Antibody Fv substitutions against ribosomal protein bS16

The target was small ribosomal subunit protein bS16: MVTIRLARGGAKKRPFYQVVVTDSRNARDGRFIERVGFFNPIATGQAEALRLDLDRIEHWLGLGATVSDRVSSLIKDAKKAA

The starting Fv, numbered sequentially along each chain, was: VH: QVQLVQSGAEVKKPGSSVKVSCKASGGSVSKFAVSWVRQAPGQGLEWMGWILSKLDMTNYAQKFQGRVIITADESSNTAYMELNSLKSEDTAVYYCAKHKNGSDDGSELRPNAPFDIWGQGTMVTVSS VL: DIVLTQTPLSLPVSLGDQASISCRSSQSLVLIDGDNMLHWYLQKPGQSPKLLIYKASNRFSGVPDRFSGSGSGTDFTLKISRVEAEDLGVYFCSQTFSKDSFTFGAGTKLELK

Here is the predicted structure of the unmutated complex.
């Protein structure tokens, strides 16, 4: 299954999520096909909390990828803020 | 249980436009993609396009590009299909259809999906 | 566009017969994750189509186990092990491989002899 999902990163007290395209048939810890953005839940001030490459996301959806519920909510948030 | 209920039959003149509505219940139109499919009398099925409103994405069949506009309104939980510059060949039953979600529990979106819920159809007749 | 060719276009049967319907695609329908994006619908007279089989071989919820789908790539088959009166109607195969060009076969009318 090819899925656009969050991948946990960052430090233990400083969570940071990459938005990644993964293939569950070949997935191991930290492996992915492409990074298409990030989500920083602890961003403050001028720090960028969310960035998504919407063109790449649409490309992967057109090839038959699924999008997780968490990423679909972030896509909505990204479009609302733009 | 998601249900799709469409607006009533319409009779139109050539050159005019039609806008068919598709109201969802039992689920939010923002939680799934909606396709529009038409069927001329005694003919097969013809896909027109889909909308995935949560992601602000639309795709149209090339045949209808420039004549069809598919939209959704989350506040009324309704999808719409507008077909412009009508011709007698556009006489058909128009269906809206929900795309099946991509996971076994129905939570993930997959545009490349079969249609698991269909509206009842809307007859549009184009005659002079 | 991807062309789906159904055979036969008309399939006369007696109740209790086994029925088999073929769908051939002009190109492979296998997506990047290995799924075969070929689906089967039944349309009874005066009704909307209903999903029977998705991704070549998965029965949709509520579909009797006398319906089965098989095949991969370009060649697909729908089988009905024992035709019942409620199975009469037109069967369509459909592909959702291409994001901007979903297509249907011409249909196979399953009807009584």
């Amino acid at each position: 299954m090819v899925t656009i999902r969050l991948a946990r990163g960052g430090a233990k007290k400083r969570p940071f999520y990459q938005v990644v395209v993964t293939d569950s048939r070949n997935a191991r810890d930290g492996r992915f096909i492409e990074r298409v953005g990030f989500f920083n839940p602890i961003a403050t001030g001028q720090a960028e909390a969310l960035r998504l490459d919407l063109d790449r996301i649409e490309h992967w959806l057109g090839l038959g990828a699924t999008v997780s519920d968490r990423v679909s909510s972030l896509i909505k948030d990204a479009k609302k803020a733009a | 249980q998601v249900q799709l209920v469409q607006s009533g039959a319409e009779v139109k003149k050539p050159g005019s436009s039609v806008k068919v509505s598709c109201k969802a219940s039992g689920g939010s139109v923002s939680k799934f993609a909606v396709s529009w499919v038409r069927q001329a009398p005694g003919q097969g099925l013809e896909w027109m396009g889909w909308i995935l409103s949560k992601l602000d994405m639309t795709n149209y069949a090339q045949k209808f590009q420039g004549r069809v506009i598919i939209t959704a309104d989350e506040s009324s939980n309704t999808a719409y299909m507008e077909l412009n510059s009508l011709k007698s060949e556009d006489t058909a039953v128009y269906y809206c259809a929900k795309h099946k979600n991509g996971s076994d529990d129905g939570s993930e979106l997959r545009p490349n999906a079969p249609f698991d819920i269909w509206g009842q159809g809307t007859m549009v007749t184009v005659s002079s | 566009d991807i062309v789906l060719t159904q055979t036969p276009l008309s399939l006369p049967v007696s109740l209790g017969d086994q029925a088999s319907i073929s769908c051939r695609s002009s190109q492979s329908l296998v997506l990047i994750d290995g799924d075969n994006m070929l689906h089967w619908y039944l349309q009874k007279p005066g009704q909307s189509p209903k999903l029977l089989i998705y991704k070549a071989s998965n029965r949709f919820s509520g579909v009797p186990d006398r319906f089965s789908g098989s095949g991969s790539g370009t060649d697909f088959t729908l089988k009905i092990s024992r035709v019942e009166a409620e199975d009469l109607g037109v069967y369509f195969c459909s592909q959702t491989f291409s994001k901007d060009s979903f297509t249907f076969g011409a249909g196979t009318k399953l009807e009584l002899k």

All structures and outcomes here are computed predictions, untested by experiment.

Step 1. Heavy-chain M57H, in CDR-H2, replaced a methionine that lay against Glu58 and Leu61 on a target helix. With M57H, the predicted complex seemed much more loosely bound. No reliable binding position emerged, perhaps because a rigid, polar ring could not follow this surface as flexible methionine had. The starting design remained the template.

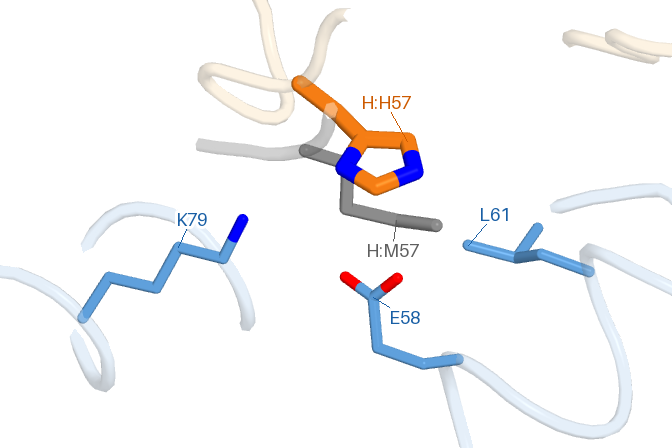
Heavy-chain M57H, with the old side chain in gray, the new one in orange, and target Glu58, Leu61 and Lys79 in blue. In every panel, a dashed line is a polar contact in that particular model; the text follows the consensus of the predictions, so the two can differ.

Step 2. Heavy-chain L55I changed a CDR-H2 leucine that touched target Ser72 and Ile75 and hydrogen-bonded through its backbone to Lys79. The variant gained predicted affinity and became the template. Isoleucine kept those contacts, and neighbouring heavy-chain Asp56 added a backbone hydrogen bond to target Lys79. Branching nearer the backbone may have settled the loop while preserving hydrophobic contact.

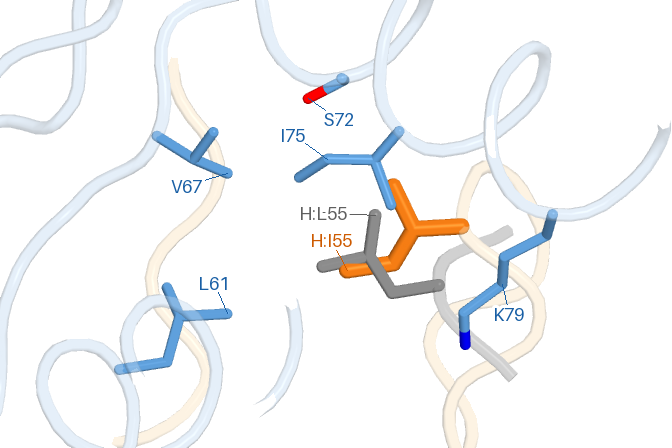
Heavy-chain L55I with target Ser72, Ile75 and Lys79.

Step 3. Heavy-chain R110T shortened a CDR-H3 arginine that rested on target Thr66 and hydrogen-bonded to the Gly64 backbone. Following R110T, the modelled complex showed impaired binding, and the substitution was dropped. Threonine still met target Thr66 but bonded to the Ala65 backbone instead, suggesting that arginine's longer reach suited this loop better.

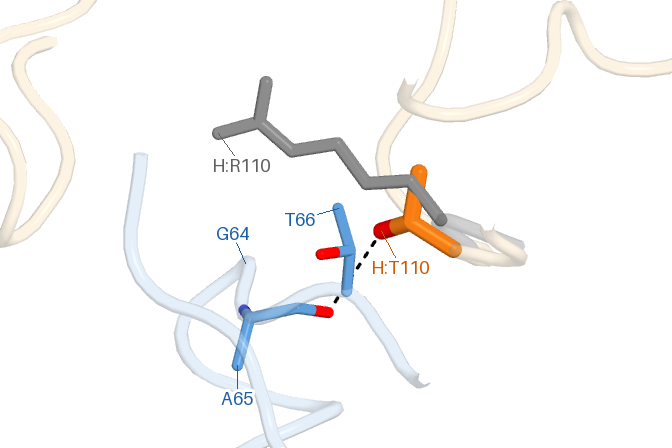
Heavy-chain R110T with target Gly64, Ala65 and Thr66.

Step 4. Light-chain D33S, in CDR-L1, replaced an aspartate touching the target's N-terminal Met1. Carrying D33S, the binder was expected to attach far less firmly, and the template stood. The variant could not be placed reliably on the target, so no new contacts were available to explain the loss.

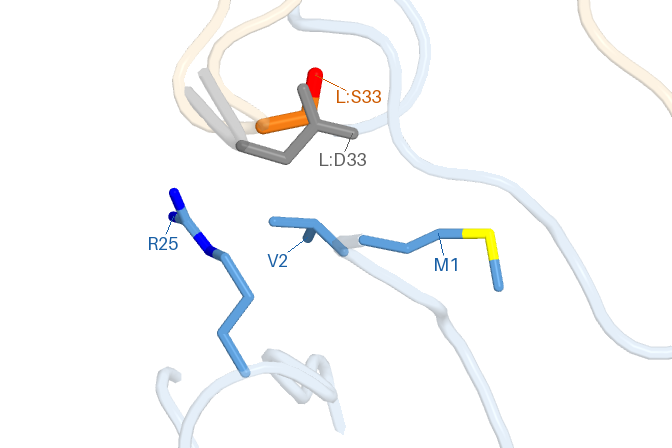
Light-chain D33S with target Met1, Val2 and Arg25.

Step 5. Heavy-chain P111I exchanged a CDR-H3 proline that sat against target Leu61. Predicted affinity improved over the template, and P111I was carried forward. Isoleucine kept the contact, heavy-chain Asn112 gained a hydrogen bond to the target's Gly64 backbone, and heavy-chain Met57 lost touch with Leu61. The larger aliphatic side chain probably covered that leucine better, and removing proline may have let the loop adjust.

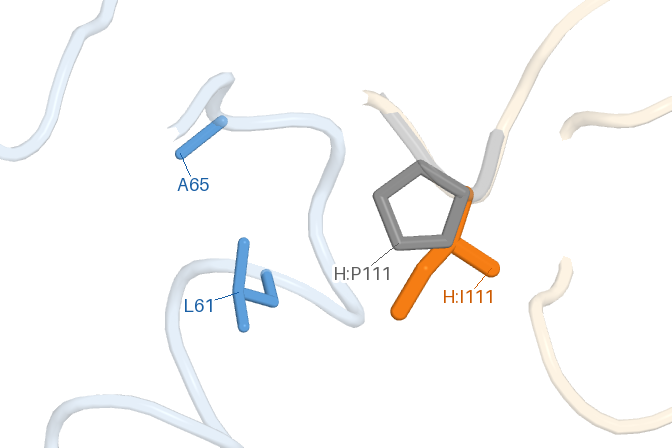
Heavy-chain P111I with target Leu61 and Ala65.

Step 6. Light-chain D33N swapped acid for amide at Asp33, which in this template touched target Met1 and made a backbone hydrogen bond to Arg25. With D33N, the modelled complex seemed more loosely bound, so aspartate stayed. Asparagine lacked the hydrogen bond and only grazed target Met1 and Val2, while heavy-chain Leu109 lost its packing against target Val67. The fit may have shifted beyond CDR-L1.

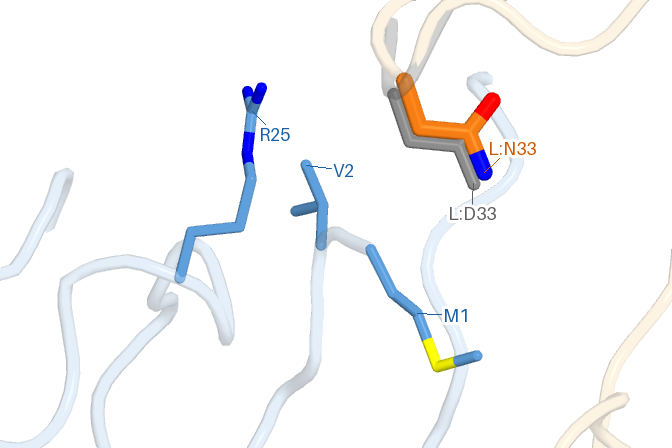
Light-chain D33N with target Met1, Val2 and Arg25.

Step 7. Heavy-chain K54Y replaced a CDR-H2 lysine that formed a salt bridge with target Asp69, hydrogen-bonded to Ser72 and lay along Ser72 and Ser73. The variant lost a great deal of predicted affinity and was discarded. Tyrosine met target Ser72 and Ile75 without those polar bonds. Heavy-chain Asp56 gained contact with target Lys79, but heavy-chain Lys31 lost its own bridge to Asp69 and heavy-chain Leu109 its packing on Val67. This acidic, polar patch apparently needed the positive charge.

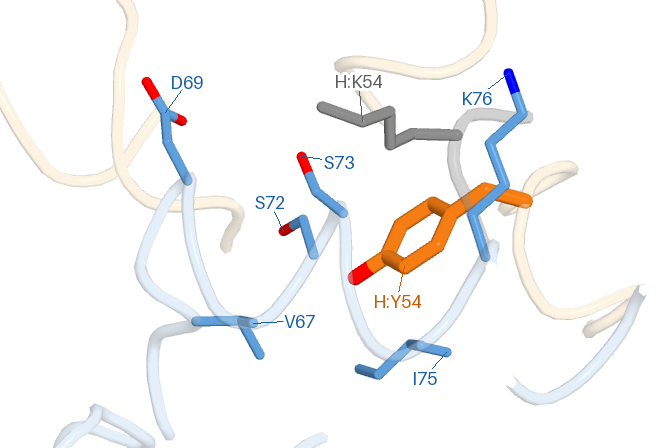
Heavy-chain K54Y with target Asp69, Ser72, Ser73 and Ile75.

Step 8. Light-chain D33G removed the side chain of Asp33, the residue touching target Met1 and bonded through its backbone to Arg25. Following D33G, the complex showed essentially unchanged predicted binding, and the template was kept. Glycine merely brushed target Val2. The contacts did not explain why it was tolerated when serine and asparagine were not, though its backbone freedom may have compensated.

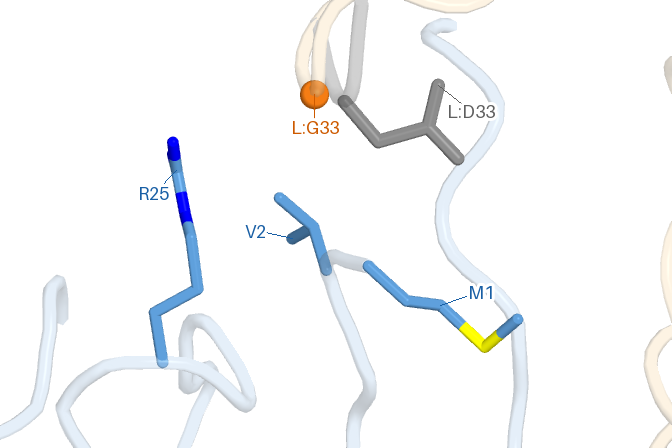
Light-chain D33G with target Met1, Val2 and Arg25.

Step 9. Light-chain L31F enlarged a CDR-L1 leucine that made only slight contact with target Leu63 and Gly64. Carrying L31F, the binder was predicted to attach much less firmly, and leucine was retained. Phenylalanine pressed against both residues, but heavy-chain Lys54 lost its salt bridge to target Asp69. The ring may have nudged the target out of position.

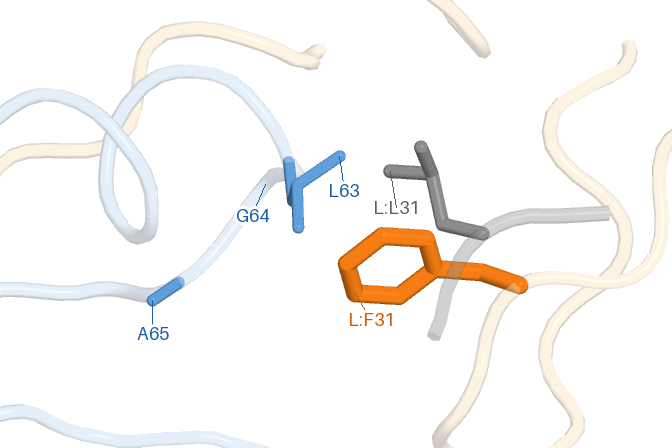
Light-chain L31F with target Leu63, Gly64 and Ala65.

Step 10. Light-chain L31W put tryptophan at the same lightly engaged position beside target Leu63 and Gly64. Computed affinity fell far below that of the template, which stood. No dependable arrangement of the complex was found. Together with phenylalanine, this suggested too little room for an aromatic ring.

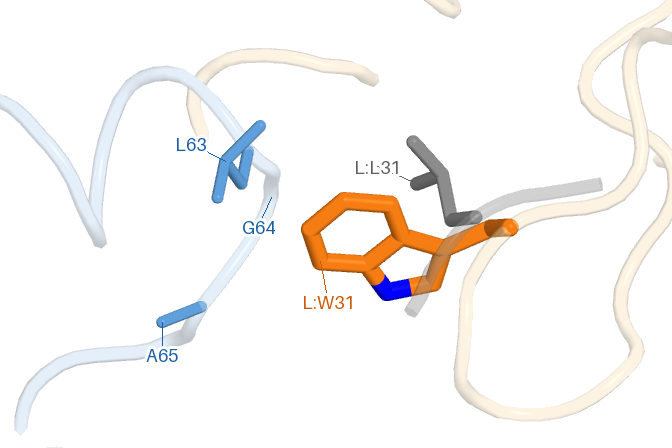
Light-chain L31W with target Leu63, Gly64 and Ala65.

Step 11. Light-chain G34F added a ring to a CDR-L1 glycine that scarcely reached target Arg25. With G34F, the predicted complex seemed about as tightly bound, and the substitution was not adopted. Phenylalanine did lie against the arginine, but any benefit may have been offset by losing glycine's flexibility.

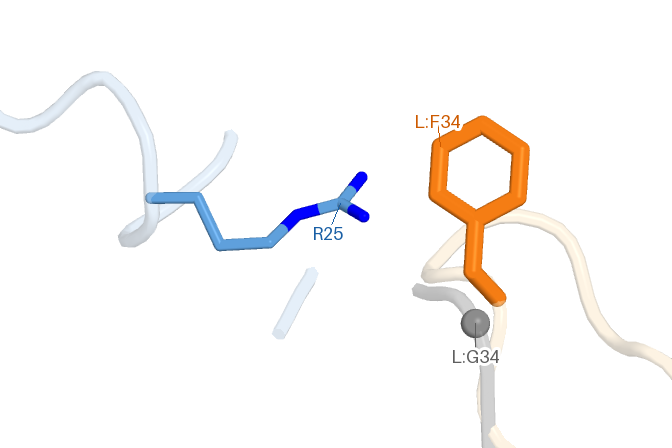
Light-chain G34F with target Arg25.

Step 12. Heavy-chain D56Y replaced a CDR-H2 aspartate that by now had only marginal contact with target Lys79. The variant gained predicted affinity and became the template. Tyrosine rested against both Lys76 and Lys79 on the target helix. Its ring probably covered the hydrocarbon stems of these lysines, a surface that the short aspartate had left unused despite its complementary charge.

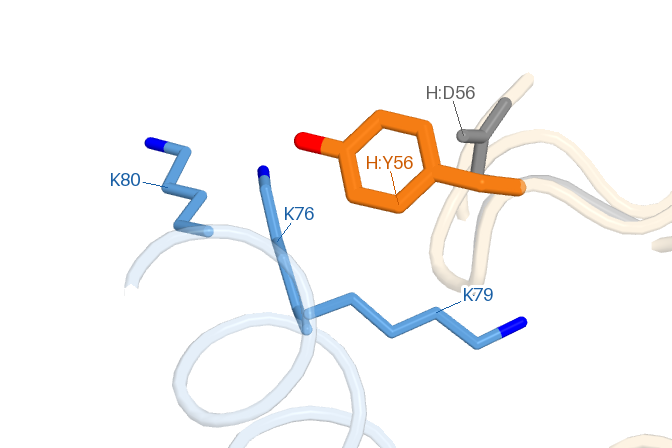
Heavy-chain D56Y with target Lys76, Lys79 and Lys80.

Step 13. Heavy-chain L109Y changed a CDR-H3 leucine that touched target Val67 and shared a backbone-to-backbone hydrogen bond with it. Following L109Y, the modelled complex showed impaired binding, so leucine stayed. Tyrosine kept both interactions, reached target Asp69 and Ser72, and hydrogen-bonded to Asp69. Heavy-chain Ser107 also gained a backbone bond to Asp69, while heavy-chain Glu108 lost contact with Val67. These mostly added contacts did not readily explain the decline, although crowding around Asp69 was possible.

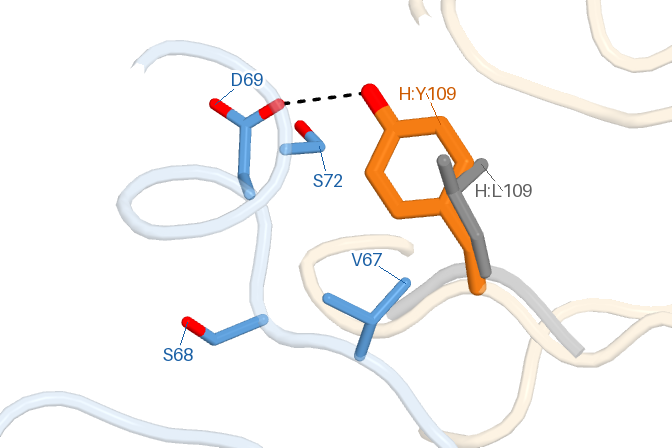
Heavy-chain L109Y with target Val67, Asp69 and Ser72.

Step 14. Light-chain D33N was tried on the newer template, where Asp33 touched target Met1. Carrying D33N, the binder was expected to attach far less firmly, and the template was unchanged. Asparagine again only skimmed target Met1 and Val2, a small contact change that did not account for so large a drop.

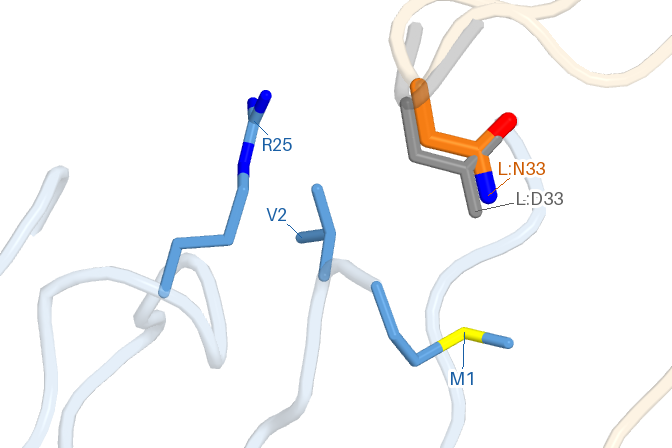
Light-chain D33N in the newer template, with target Met1, Val2 and Arg25.

Step 15. Light-chain D33R reversed the charge of the aspartate beside target Met1. Predicted affinity was greatly diminished versus the template, and the substitution was dropped. The binder found no well-defined position. Bulk and positive charge near target Arg25 may have contributed, though charge alone could not explain this site, since neutral glycine had been tolerated.

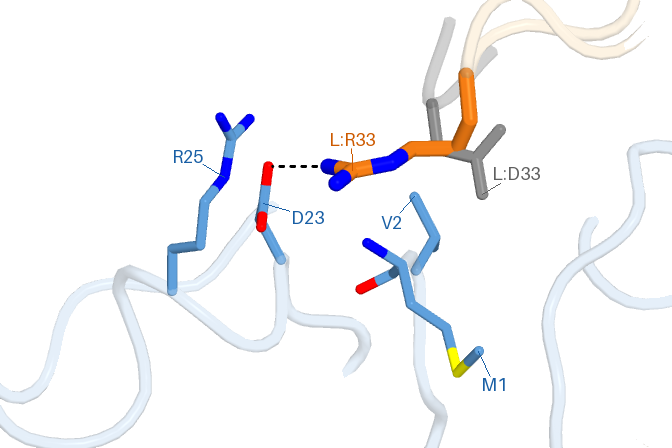
Light-chain D33R with target Met1, Val2, Asp23 and Arg25.

Step 16. Heavy-chain K54I replaced the lysine that bridged to target Asp69 and now both touched and hydrogen-bonded to Ser72 and Ser73. With K54I, the modelled complex seemed much more loosely bound, and lysine was kept. Isoleucine made only packing contacts, with target Ser72 and Lys76. As with tyrosine, heavy-chain Lys31 lost its bridge to Asp69 and heavy-chain Leu109 its packing on Val67, suggesting that Lys54 helped hold the surrounding interface in place.

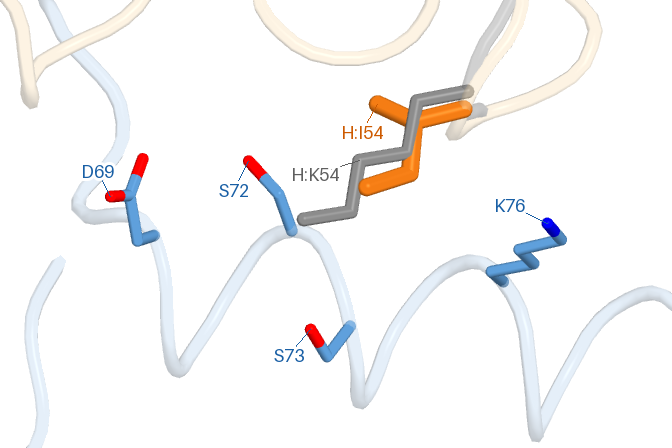
Heavy-chain K54I with target Asp69, Ser72, Ser73 and Lys76.

Step 17. Heavy-chain S103A removed the hydroxyl from a CDR-H3 serine with no consistent target contact. The variant roughly kept its predicted affinity and was not carried forward. Alanine made no lasting contact either, so the position probably contributed little.

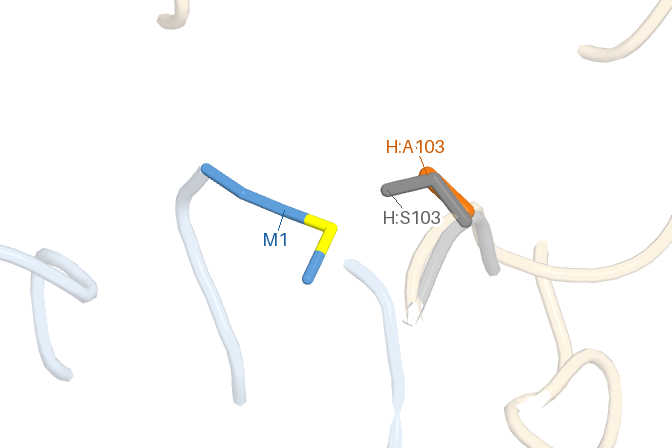
Heavy-chain S103A with target Met1.

The best design was the template from step 12, carrying heavy-chain L55I, P111I and D56Y. It had a confidently modelled interface and was predicted to bind far better than the start.

Its sequence was: VH: QVQLVQSGAEVKKPGSSVKVSCKASGGSVSKFAVSWVRQAPGQGLEWMGWILSKIYMTNYAQKFQGRVIITADESSNTAYMELNSLKSEDTAVYYCAKHKNGSDDGSELRINAPFDIWGQGTMVTVSS VL: DIVLTQTPLSLPVSLGDQASISCRSSQSLVLIDGDNMLHWYLQKPGQSPKLLIYKASNRFSGVPDRFSGSGSGTDFTLKISRVEAEDLGVYFCSQTFSKDSFTFGAGTKLELK

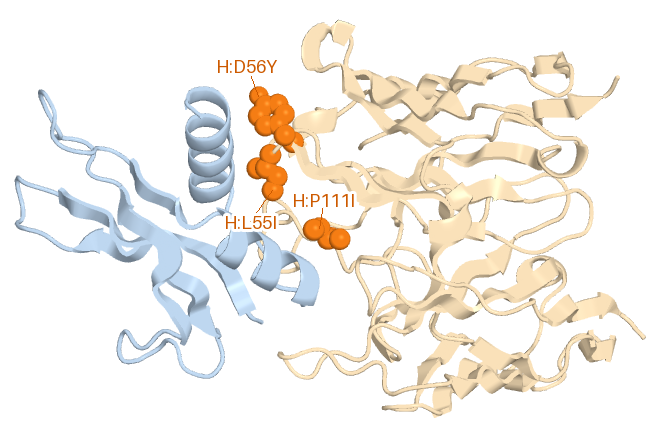
The final complex, with the target in pale blue, the binder in pale orange and the side chains that differ from the start as orange spheres.

The predictions favored positive charge at target Asp69, supplied by heavy-chain Lys54 and Lys31. They favored isoleucine at heavy-chain 55 against target Ser72 and Ile75, an aromatic ring at heavy-chain 56 across target Lys76 and Lys79, and methionine over histidine at heavy-chain 57. In CDR-H3, they preferred leucine at 109 on target Val67, long-reaching arginine at 110 for the Gly64 backbone, and isoleucine at 111 on Leu61. Contacts from heavy-chain Glu74, Glu108 and Asn112 and light-chain Ile32 and Lys99 completed the interface, but those positions were never varied.

Beside target Met1, the predictions favored aspartate at light-chain 33, with glycine the only tolerated alternative among those tried. They disfavored uncharged replacements for heavy-chain Lys54 and aromatic rings at light-chain 31 or heavy-chain 109. Added contact alone was a poor guide: the substitutions that raised predicted affinity supplied nonpolar surface while leaving the main polar anchors intact.